Student: The target is 2-amino-4-hydroxy-6-hydroxymethyldihydropteridine pyrophosphokinase from Bacteroidetes bacterium HGW-Bacteroidetes-6.

Target sequence: MTIKNIVNKVFLSFGANIGNRRKNIELAFELIQKNDGKIIQTSHFYESTPLGFDSAHLFLNCCVELETYLNPQELILQLLKIESALKRQRFDPNRGYVDRTIDIDIIFYNDVIVEHSLLTIPHPRMQERLFVLKPLSEICPDFVHPVLKKTIAELLAECADVSKVELTLGL

Starting minibinder: QTLDIDLRKISPLDLFEILDAFLSGTDDDIEIKVIGKNGKTRKAKFNKKGAKSSDDLPDQYKDLLRELIDAFEDDDDDQ

Predicted complex (target, then binder):
Amino acid sequence: MTIKNIVNKVFLSFGANIGNRRKNIELAFELIQKNDGKIIQTSHFYESTPLGFDSAHLFLNCCVELETYLNPQELILQLLKIESALKRQRFDPNRGYVDRTIDIDIIFYNDVIVEHSLLTIPHPRMQERLFVLKPLSEICPDFVHPVLKKTIAELLAECADVSKVELTLGL
Amino acid sequence: QTLDIDLRKISPLDLFEILDAFLSGTDDDIEIKVIGKNGKTRKAKFNKKGAKSSDDLPDQYKDLLRELIDAFEDDDDDQ
């Protein structure tokens, strides 16, 4: 049986706010490239500083372009496995979830629209999040959002998010 | 509503499909009882009625899936 390989273009968003934030994100890159696909582009890192009094939990954020053979369900399960490997989480039946070392979100999978209870693509709030739009605009400013019918550059320009999101100098 | 899951008997993809169907099928508060790979039982509760805002549910469902994947990958005696 001859099967033509289908490579899917995916945009991911990464966030980390505890521990060694940069190392946690870079370890996630290593695990993704080992098991799940090829990272084609990586944005710079940004630091998210919420306005007002919540500066004690600063996030480090970036976006990547990924090429993968995984379908959306396979991909989200692999990404959740990576999150688990980098931070072992336990349910607290009285308080819900506890701290995480890394969050990985699928922003786009190609021009598809997926609406499961457990998985929504494009990510339903990416257009409201400056910490997604700034790094994403570095790697795909001309990509057209398949629902909103606007480019990433246009979404960034009209974003109402007032949070402080600043490029970290890699030094 | 109550969902019982035995991770010794299903794959992560099966878990995704079962949980997605269960969450789509109920508006009530849920309790999920999970038997992990090590045979230990865990419970998770999710207050669906208290999170009926449309903005809250996708994050809470993803958090629930995260916790179940942790239980799937948790191997307390794996040394």

Tutor: All the structures and binding effects we discuss are computed predictions, not measurements.

Student: As a first step, can Asp20Phe + Leu23Gln + Asp63Lys out-bind the starting design?

Tutor: No, it is predicted to fall far short. Originally, binder Asp20 hydrogen-bonds to target His116 and the backbone of Ser117 and Leu118, while Leu23 rests against Leu118 and Asp63 pairs with target Arg100. The variant has no reliable placement. Phenylalanine cannot make those bonds and lysine reverses a charge, but either might be responsible, as might the glutamine.

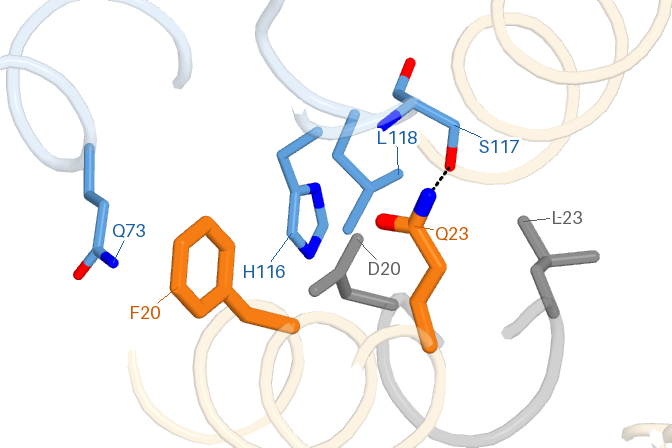
Asp20Phe + Leu23Gln near target His116, Ser117 and Leu118, with old side chains gray, new ones orange and target residues blue. These views use one predicted model apiece and draw its polar contacts as dashes; some don't hold up in repeat predictions, and the text doesn't count them.

Student: Suppose we introduce Leu23Ile + Ser24Glu + Asp74Glu. What happens to binding?

Tutor: Predicted binding stays about level. Ile23 keeps target Leu118, and Glu24 hydrogen-bonds to target Ser117, now including its backbone. Glu74 gives up the salt bridges to target Arg88 and Arg90, while others form elsewhere. Gains and losses may cancel, and the starting design remains the current lead.

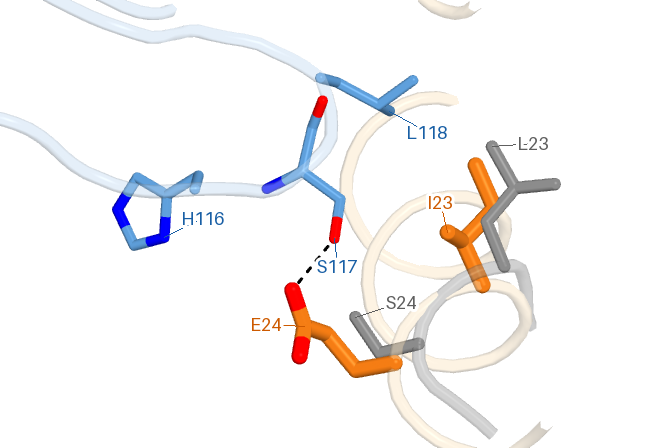
Leu23Ile + Ser24Glu beside target Ser117 and Leu118.

Student: With Pro12Ala + Asp63Asn + Ile69Leu, would binding suffer?

Tutor: No, it is expected to hold roughly steady, so the lead stands. Ala12, like proline, only grazes target Leu77. Neutral Asn63 loses the salt bridge to target Arg100, while Leu69 keeps target Leu80 and adds Leu77. That bridge seems dispensable, at least in this combination.

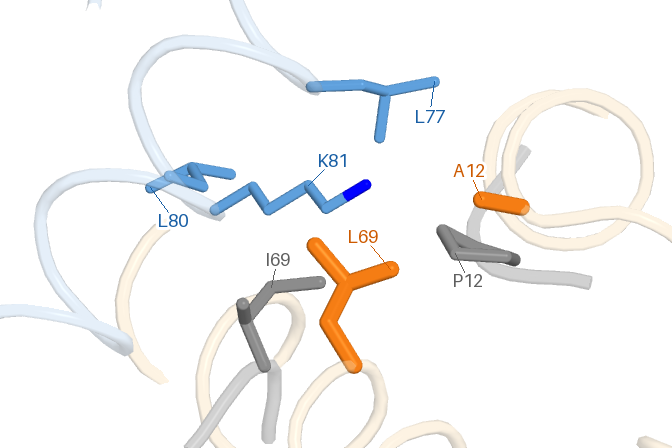
Pro12Ala + Ile69Leu near target Leu77, Leu80 and Lys81.

Student: Would Leu23Val + Asp63Trp + Leu64Ile lose grip on the target?

Tutor: Yes, its predicted grip loosens greatly, leaving no dependable bound structure. Valine shortens the side chain meeting target Leu118, and tryptophan puts bulk where aspartate paired with target Arg100. Binder Leu64 has no steady target contact, though a beta-branched replacement could strain its helix.

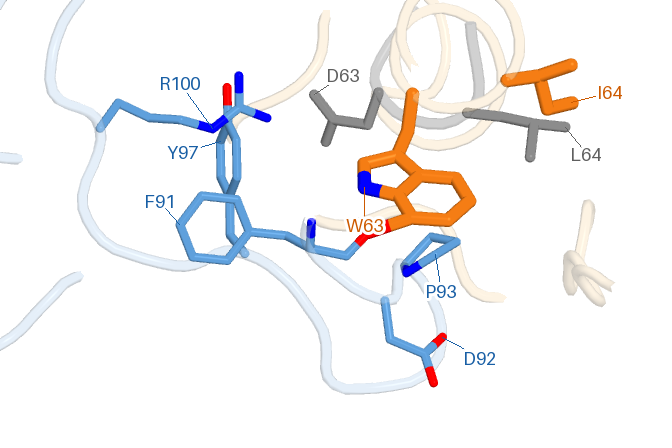
Asp63Trp + Leu64Ile near target Phe91, Tyr97 and Arg100.

Student: Does Phe16His + Glu73Ser + Asp74Phe disrupt association?

Tutor: Yes, severely in the prediction, with no convincing complex. Binder Phe16 nestles among target Gln73, Ile76, Leu77, Leu118 and Leu119, a largely greasy patch that may suit polar histidine poorly. The other substitutions remove acids facing target Lys81, Arg88 and Arg90, so the blame may be shared.

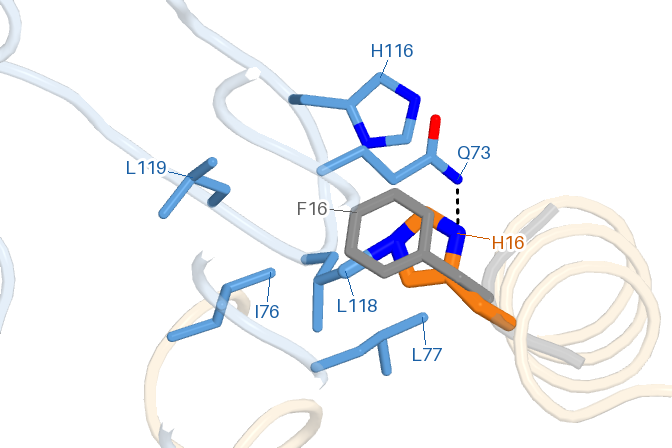
Phe16His among target Gln73, Ile76, Leu77, Leu118 and Leu119.

Student: What does Phe16Tyr + Gln60Lys + Lys62Arg do to affinity?

Tutor: It raises predicted affinity, and this becomes the current lead. Tyr16 preserves the ring's contacts, and its hydroxyl allows a hydrogen bond to target His116. Arg62 retains lysine's bonds to target Asp105 and the Ile104 backbone, and also leans on Leu80. Position 60 stays clear of the target. Either added contact could explain the gain.

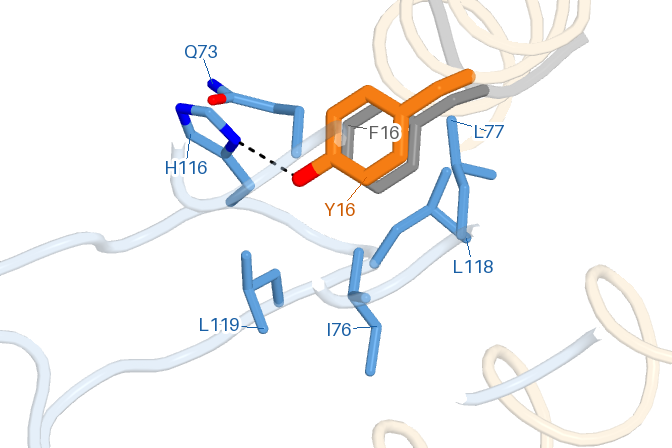
Phe16Tyr near target Ile76, Leu77, His116 and Leu118.

Student: Can Leu13Gln + Asp59Glu + Tyr61Glu out-bind that lead?

Tutor: No, it is computed to be far weaker, and its position is uncertain. In the lead, binder Leu13 touches target Gln73 and Leu77, Asp59 pairs with target Arg125, and Tyr61 lies against target Ser117. Trading two hydrophobic side chains for polar ones plausibly costs more than lengthening an acid.

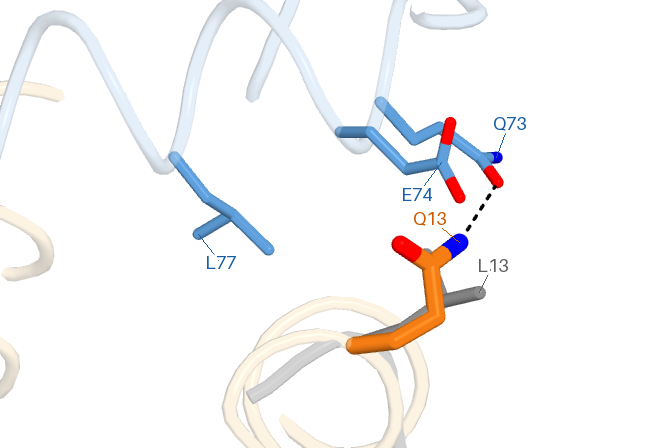
Leu13Gln beside target Gln73, Glu74 and Leu77.

Student: What happens if we introduce Tyr61Leu + Arg66Leu + Glu73Trp?

Tutor: Predicted binding drops sharply, with no trustworthy docking. Binder Arg66 and Glu73 form salt bridges with target Glu83 and Lys81, respectively, which neither replacement can make. The ring beside target Ser117 goes too, so no single cause stands out.

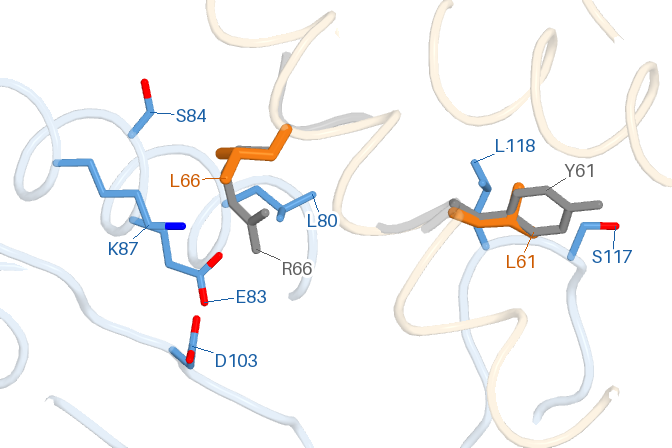
Tyr61Leu + Arg66Leu near target Leu80, Glu83 and Ser117.

Student: Would binding suffer with Asp20Glu + Leu23Val + Tyr61Trp?

Tutor: Yes, it is predicted to suffer. Glu20 keeps the bonds to the target backbone, and Trp61 shifts from target Ser117 to Leu118. But Val23 no longer reaches Leu118, binder Leu19 and Leu65 lose it too, and Tyr16 loses target Ile76. Poorer hydrophobic packing is a likely explanation.

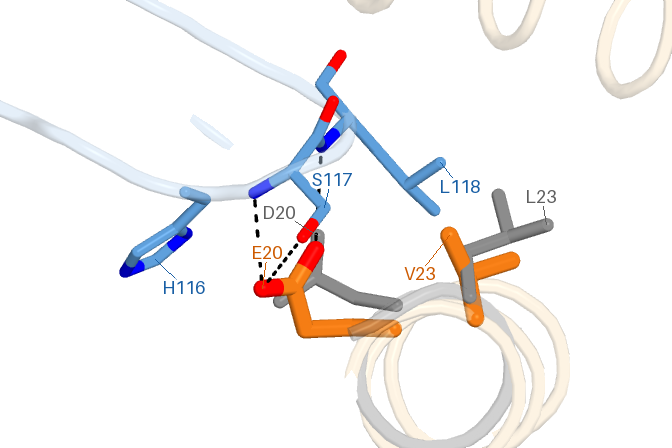
Asp20Glu + Leu23Val beside target His116, Ser117 and Leu118.

Student: Would Tyr16Ile alone lose grip?

Tutor: Yes, the modelled grip loosens drastically. Of tyrosine's target partners, isoleucine keeps only Leu77, and binder Asp20 also loses its hold on target Leu118. Being hydrophobic is apparently insufficient here: the side chain seems to need a ring's reach to span the target's helix and loop.

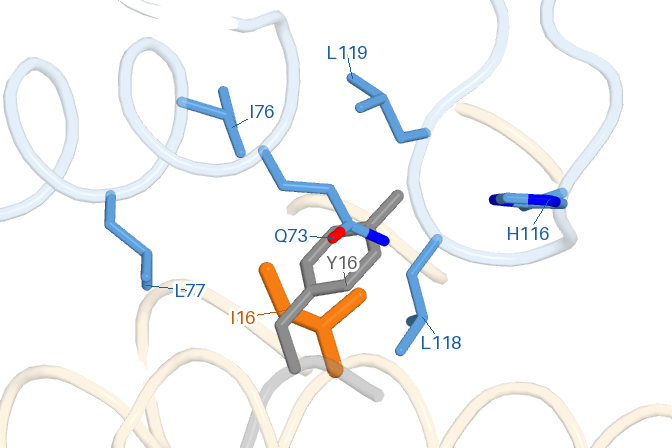
Tyr16Ile among target Ile76, Leu77, His116 and Leu118.

Student: Does Tyr16His disrupt association?

Tutor: Yes, predicted association is badly disrupted, and no clear binding mode emerges. Histidine is aromatic, but smaller and more polar than phenylalanine or tyrosine, so it probably cannot cover the target's leucines and isoleucine as well. This substitution alone could account for the loss in step five.

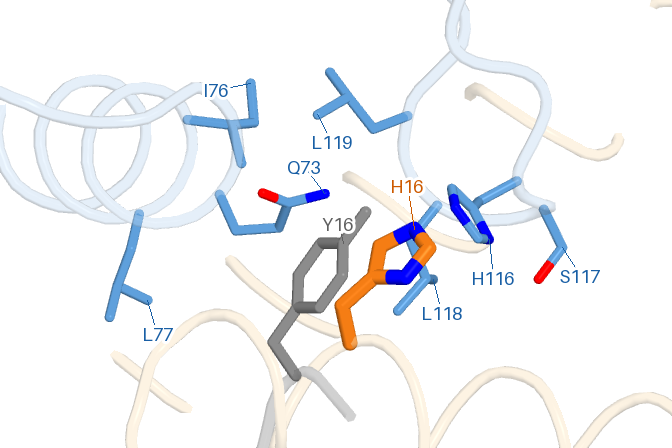
Tyr16His near target Ile76, Leu77, His116 and Leu118.

Student: What does Pro12Ile + Asp20Val + Leu65Met do to affinity?

Tutor: It lowers predicted affinity greatly, with no credible arrangement on the target. Binder Pro12 only skims target Leu77, whereas Leu65 sits against target Leu80 and Leu118. Valine cannot reproduce Asp20's hydrogen bonds to the target backbone, which makes it a suspect, though its effect is not isolated.

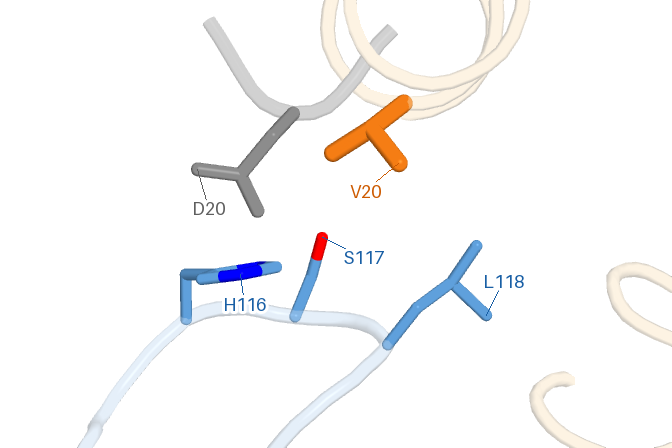
Asp20Val beside target His116, Ser117 and Leu118.

Student: Can Pro58Arg out-bind the current lead?

Tutor: Yes, it is predicted to, and it becomes the lead. Proline hardly meets target Arg125, and arginine puts a like charge nearby, so that contact does not explain the gain. However, binder Asp55 now pairs with Arg125, and Arg66 reaches target Ser84. Removing proline may let the binder's second helix settle better.

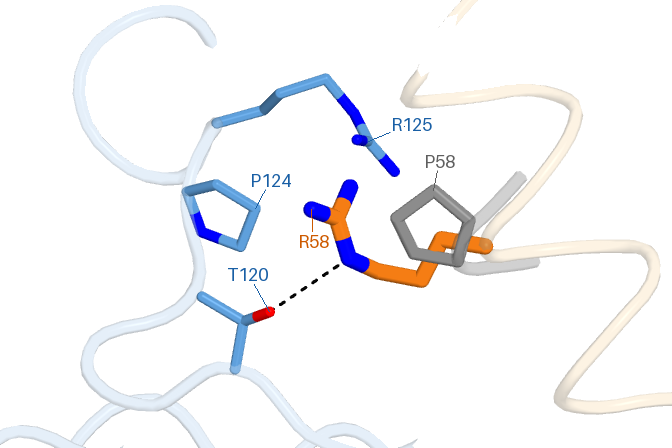
Pro58Arg near target Thr120, Pro124 and Arg125.

Student: Suppose we introduce Asp20Asn + Ile69Trp + Glu73Asp. What happens?

Tutor: Computed binding decreases steeply. Asn20 retains the backbone hydrogen bonds but lacks the charge. Trp69 keeps target Leu77 while trading Leu80 for Lys81, and Asp73 switches from Lys81 to target Arg88. Binder Leu19 also loses target Leu118. The bulky tryptophan may displace the helices, though the other substitutions could contribute.

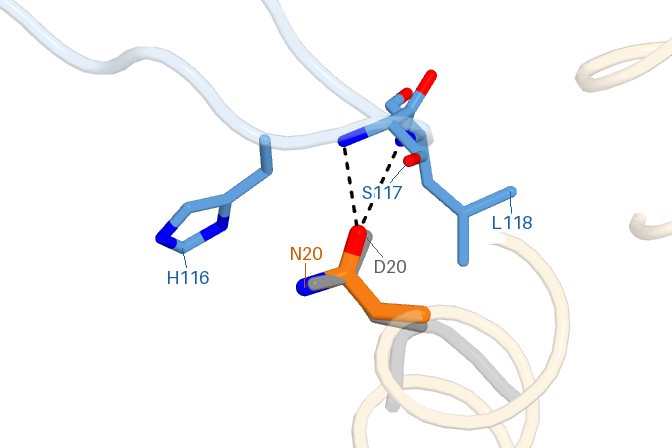
Asp20Asn beside target His116, Ser117 and Leu118.

Student: Would binding suffer with Pro12Met + Asp55Asn + Ile69Val?

Tutor: No, it is expected to improve, making this the current lead. Met12 makes real contact with target Leu77, while the smaller Val69 leaves Leu77 and keeps Leu80. Asn55 still touches target Arg125, but the salt bridge passes to binder Asp59, and binder Asp70 gains one with target Lys87. The benefit belongs to the set as a whole.

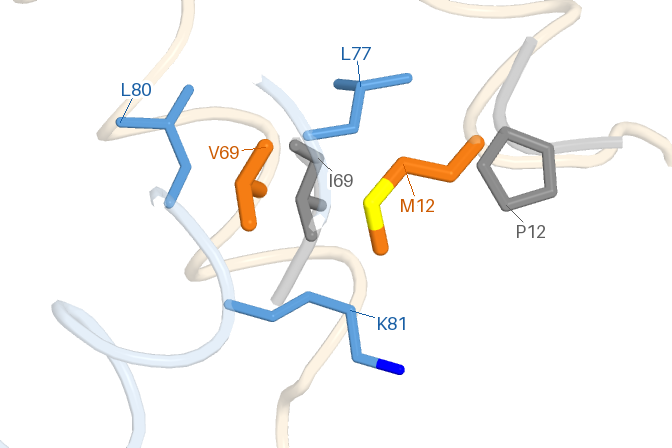
Pro12Met + Ile69Val near target Leu77, Leu80 and Lys81.

Student: Would Met12Tyr lose grip?

Tutor: Yes, its predicted grip loosens. Tyrosine meets target Lys81 instead of Leu77, and binder Asn55 slips from target Arg125 to Pro124. Flexible methionine seems to fit against Leu77 in a way the rigid ring cannot.

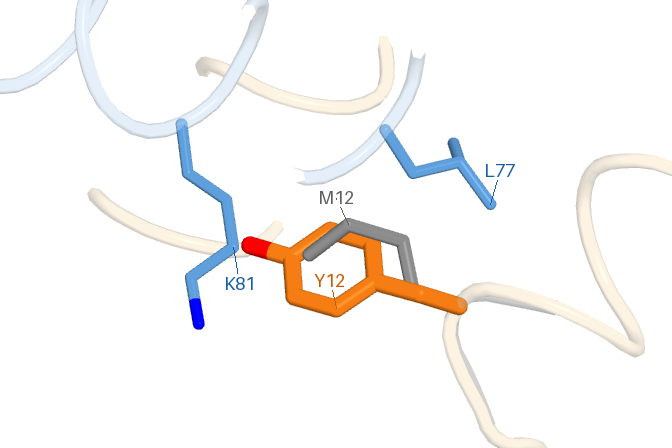
Met12Tyr beside target Leu77 and Lys81.

Student: Does Tyr16Ser disrupt association?

Tutor: Yes, the predicted loss is large, and the binder finds no reliable seat. Serine has a hydroxyl, but is presumably too short to reach target His116 or fill the hydrophobic patch. Like isoleucine and histidine, it points to the importance of a large, mostly nonpolar ring.

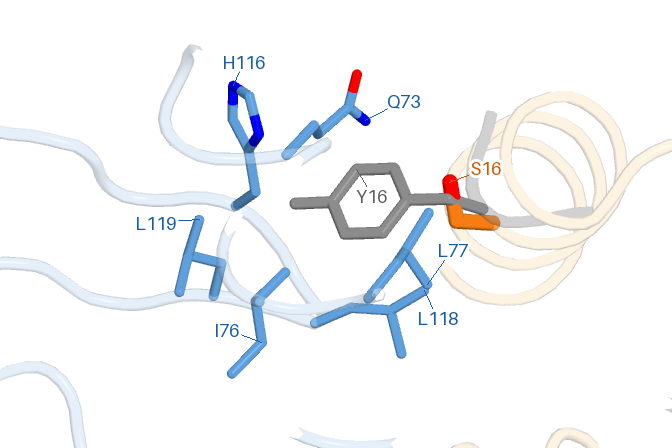
Tyr16Ser among target Ile76, Leu77, His116 and Leu118.

Student: What does Tyr61Glu do to affinity?

Tutor: It lowers predicted affinity. Glutamate still touches target Ser117, but binder Asp20 loses contact with target His116. New contacts from binder Leu13 to target Leu77 and from Arg66 to target Asp105 do not compensate. Tyrosine may help support the packing around this loop, though the contacts leave that uncertain.

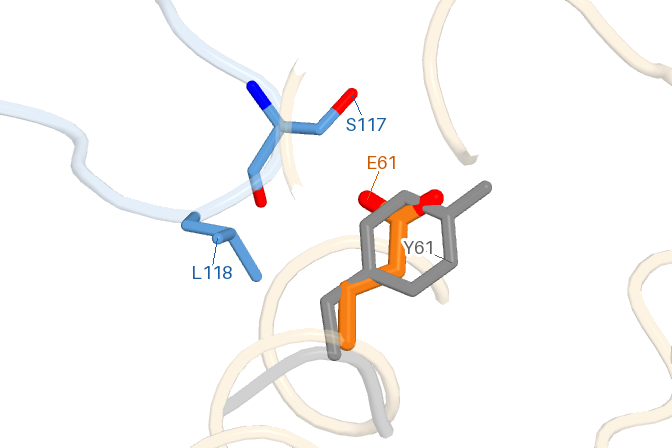
Tyr61Glu beside target Ser117 and Leu118.

Student: Which design is best overall?

Tutor: The lead from step fifteen, carrying Pro12Met + Phe16Tyr + Asp55Asn + Pro58Arg + Gln60Lys + Lys62Arg + Ile69Val. It is predicted to bind far better than the start, with a confidently modelled interface.

Final sequence: QTLDIDLRKISMLDLYEILDAFLSGTDDDIEIKVIGKNGKTRKAKFNKKGAKSSNDLRDKYRDLLRELVDAFEDDDDDQ

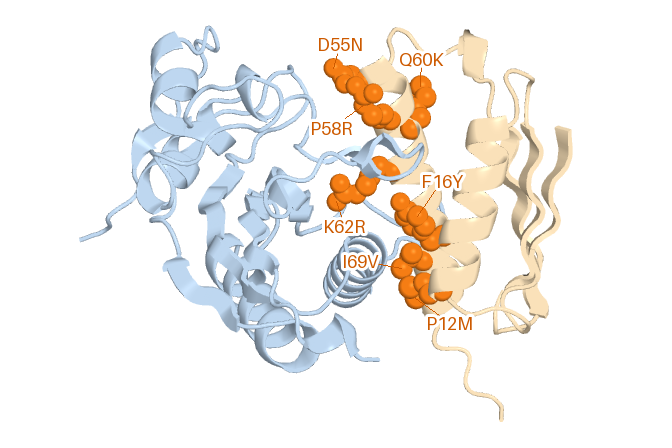
The whole final complex, with the target pale blue, the binder pale orange and side chains that differ from the start as orange spheres.

Student: So what does this target want from a binder?

Tutor: The predictions favor hydrophobic coverage of target Ile76, Leu77, Leu80, Leu118 and Leu119. The best-supported requirement is a large ring at binder position 16, with tyrosine also reaching target His116. Around it, binder Met12 covers Leu77, the leucines at 19, 23 and 65 gather on Leu118, and compact Val69 meets Leu80.

They also favor keeping binder Asp20 against the backbone of target Ser117 and Leu118, although it is only ever changed alongside other residues. Tyrosine suits binder position 61, and arginine beats proline at 58. At the edges, binder Asp59, Arg66 and Asp70 complement target Arg125, Glu83 and Lys87.

They disfavor isoleucine, histidine or serine at binder position 16, tyrosine at 12 and glutamate at 61. More tentatively, since the evidence comes from combinations, avoid shrinking Leu23, enlarging position 69 to tryptophan, or replacing those charged edge residues with hydrophobic ones.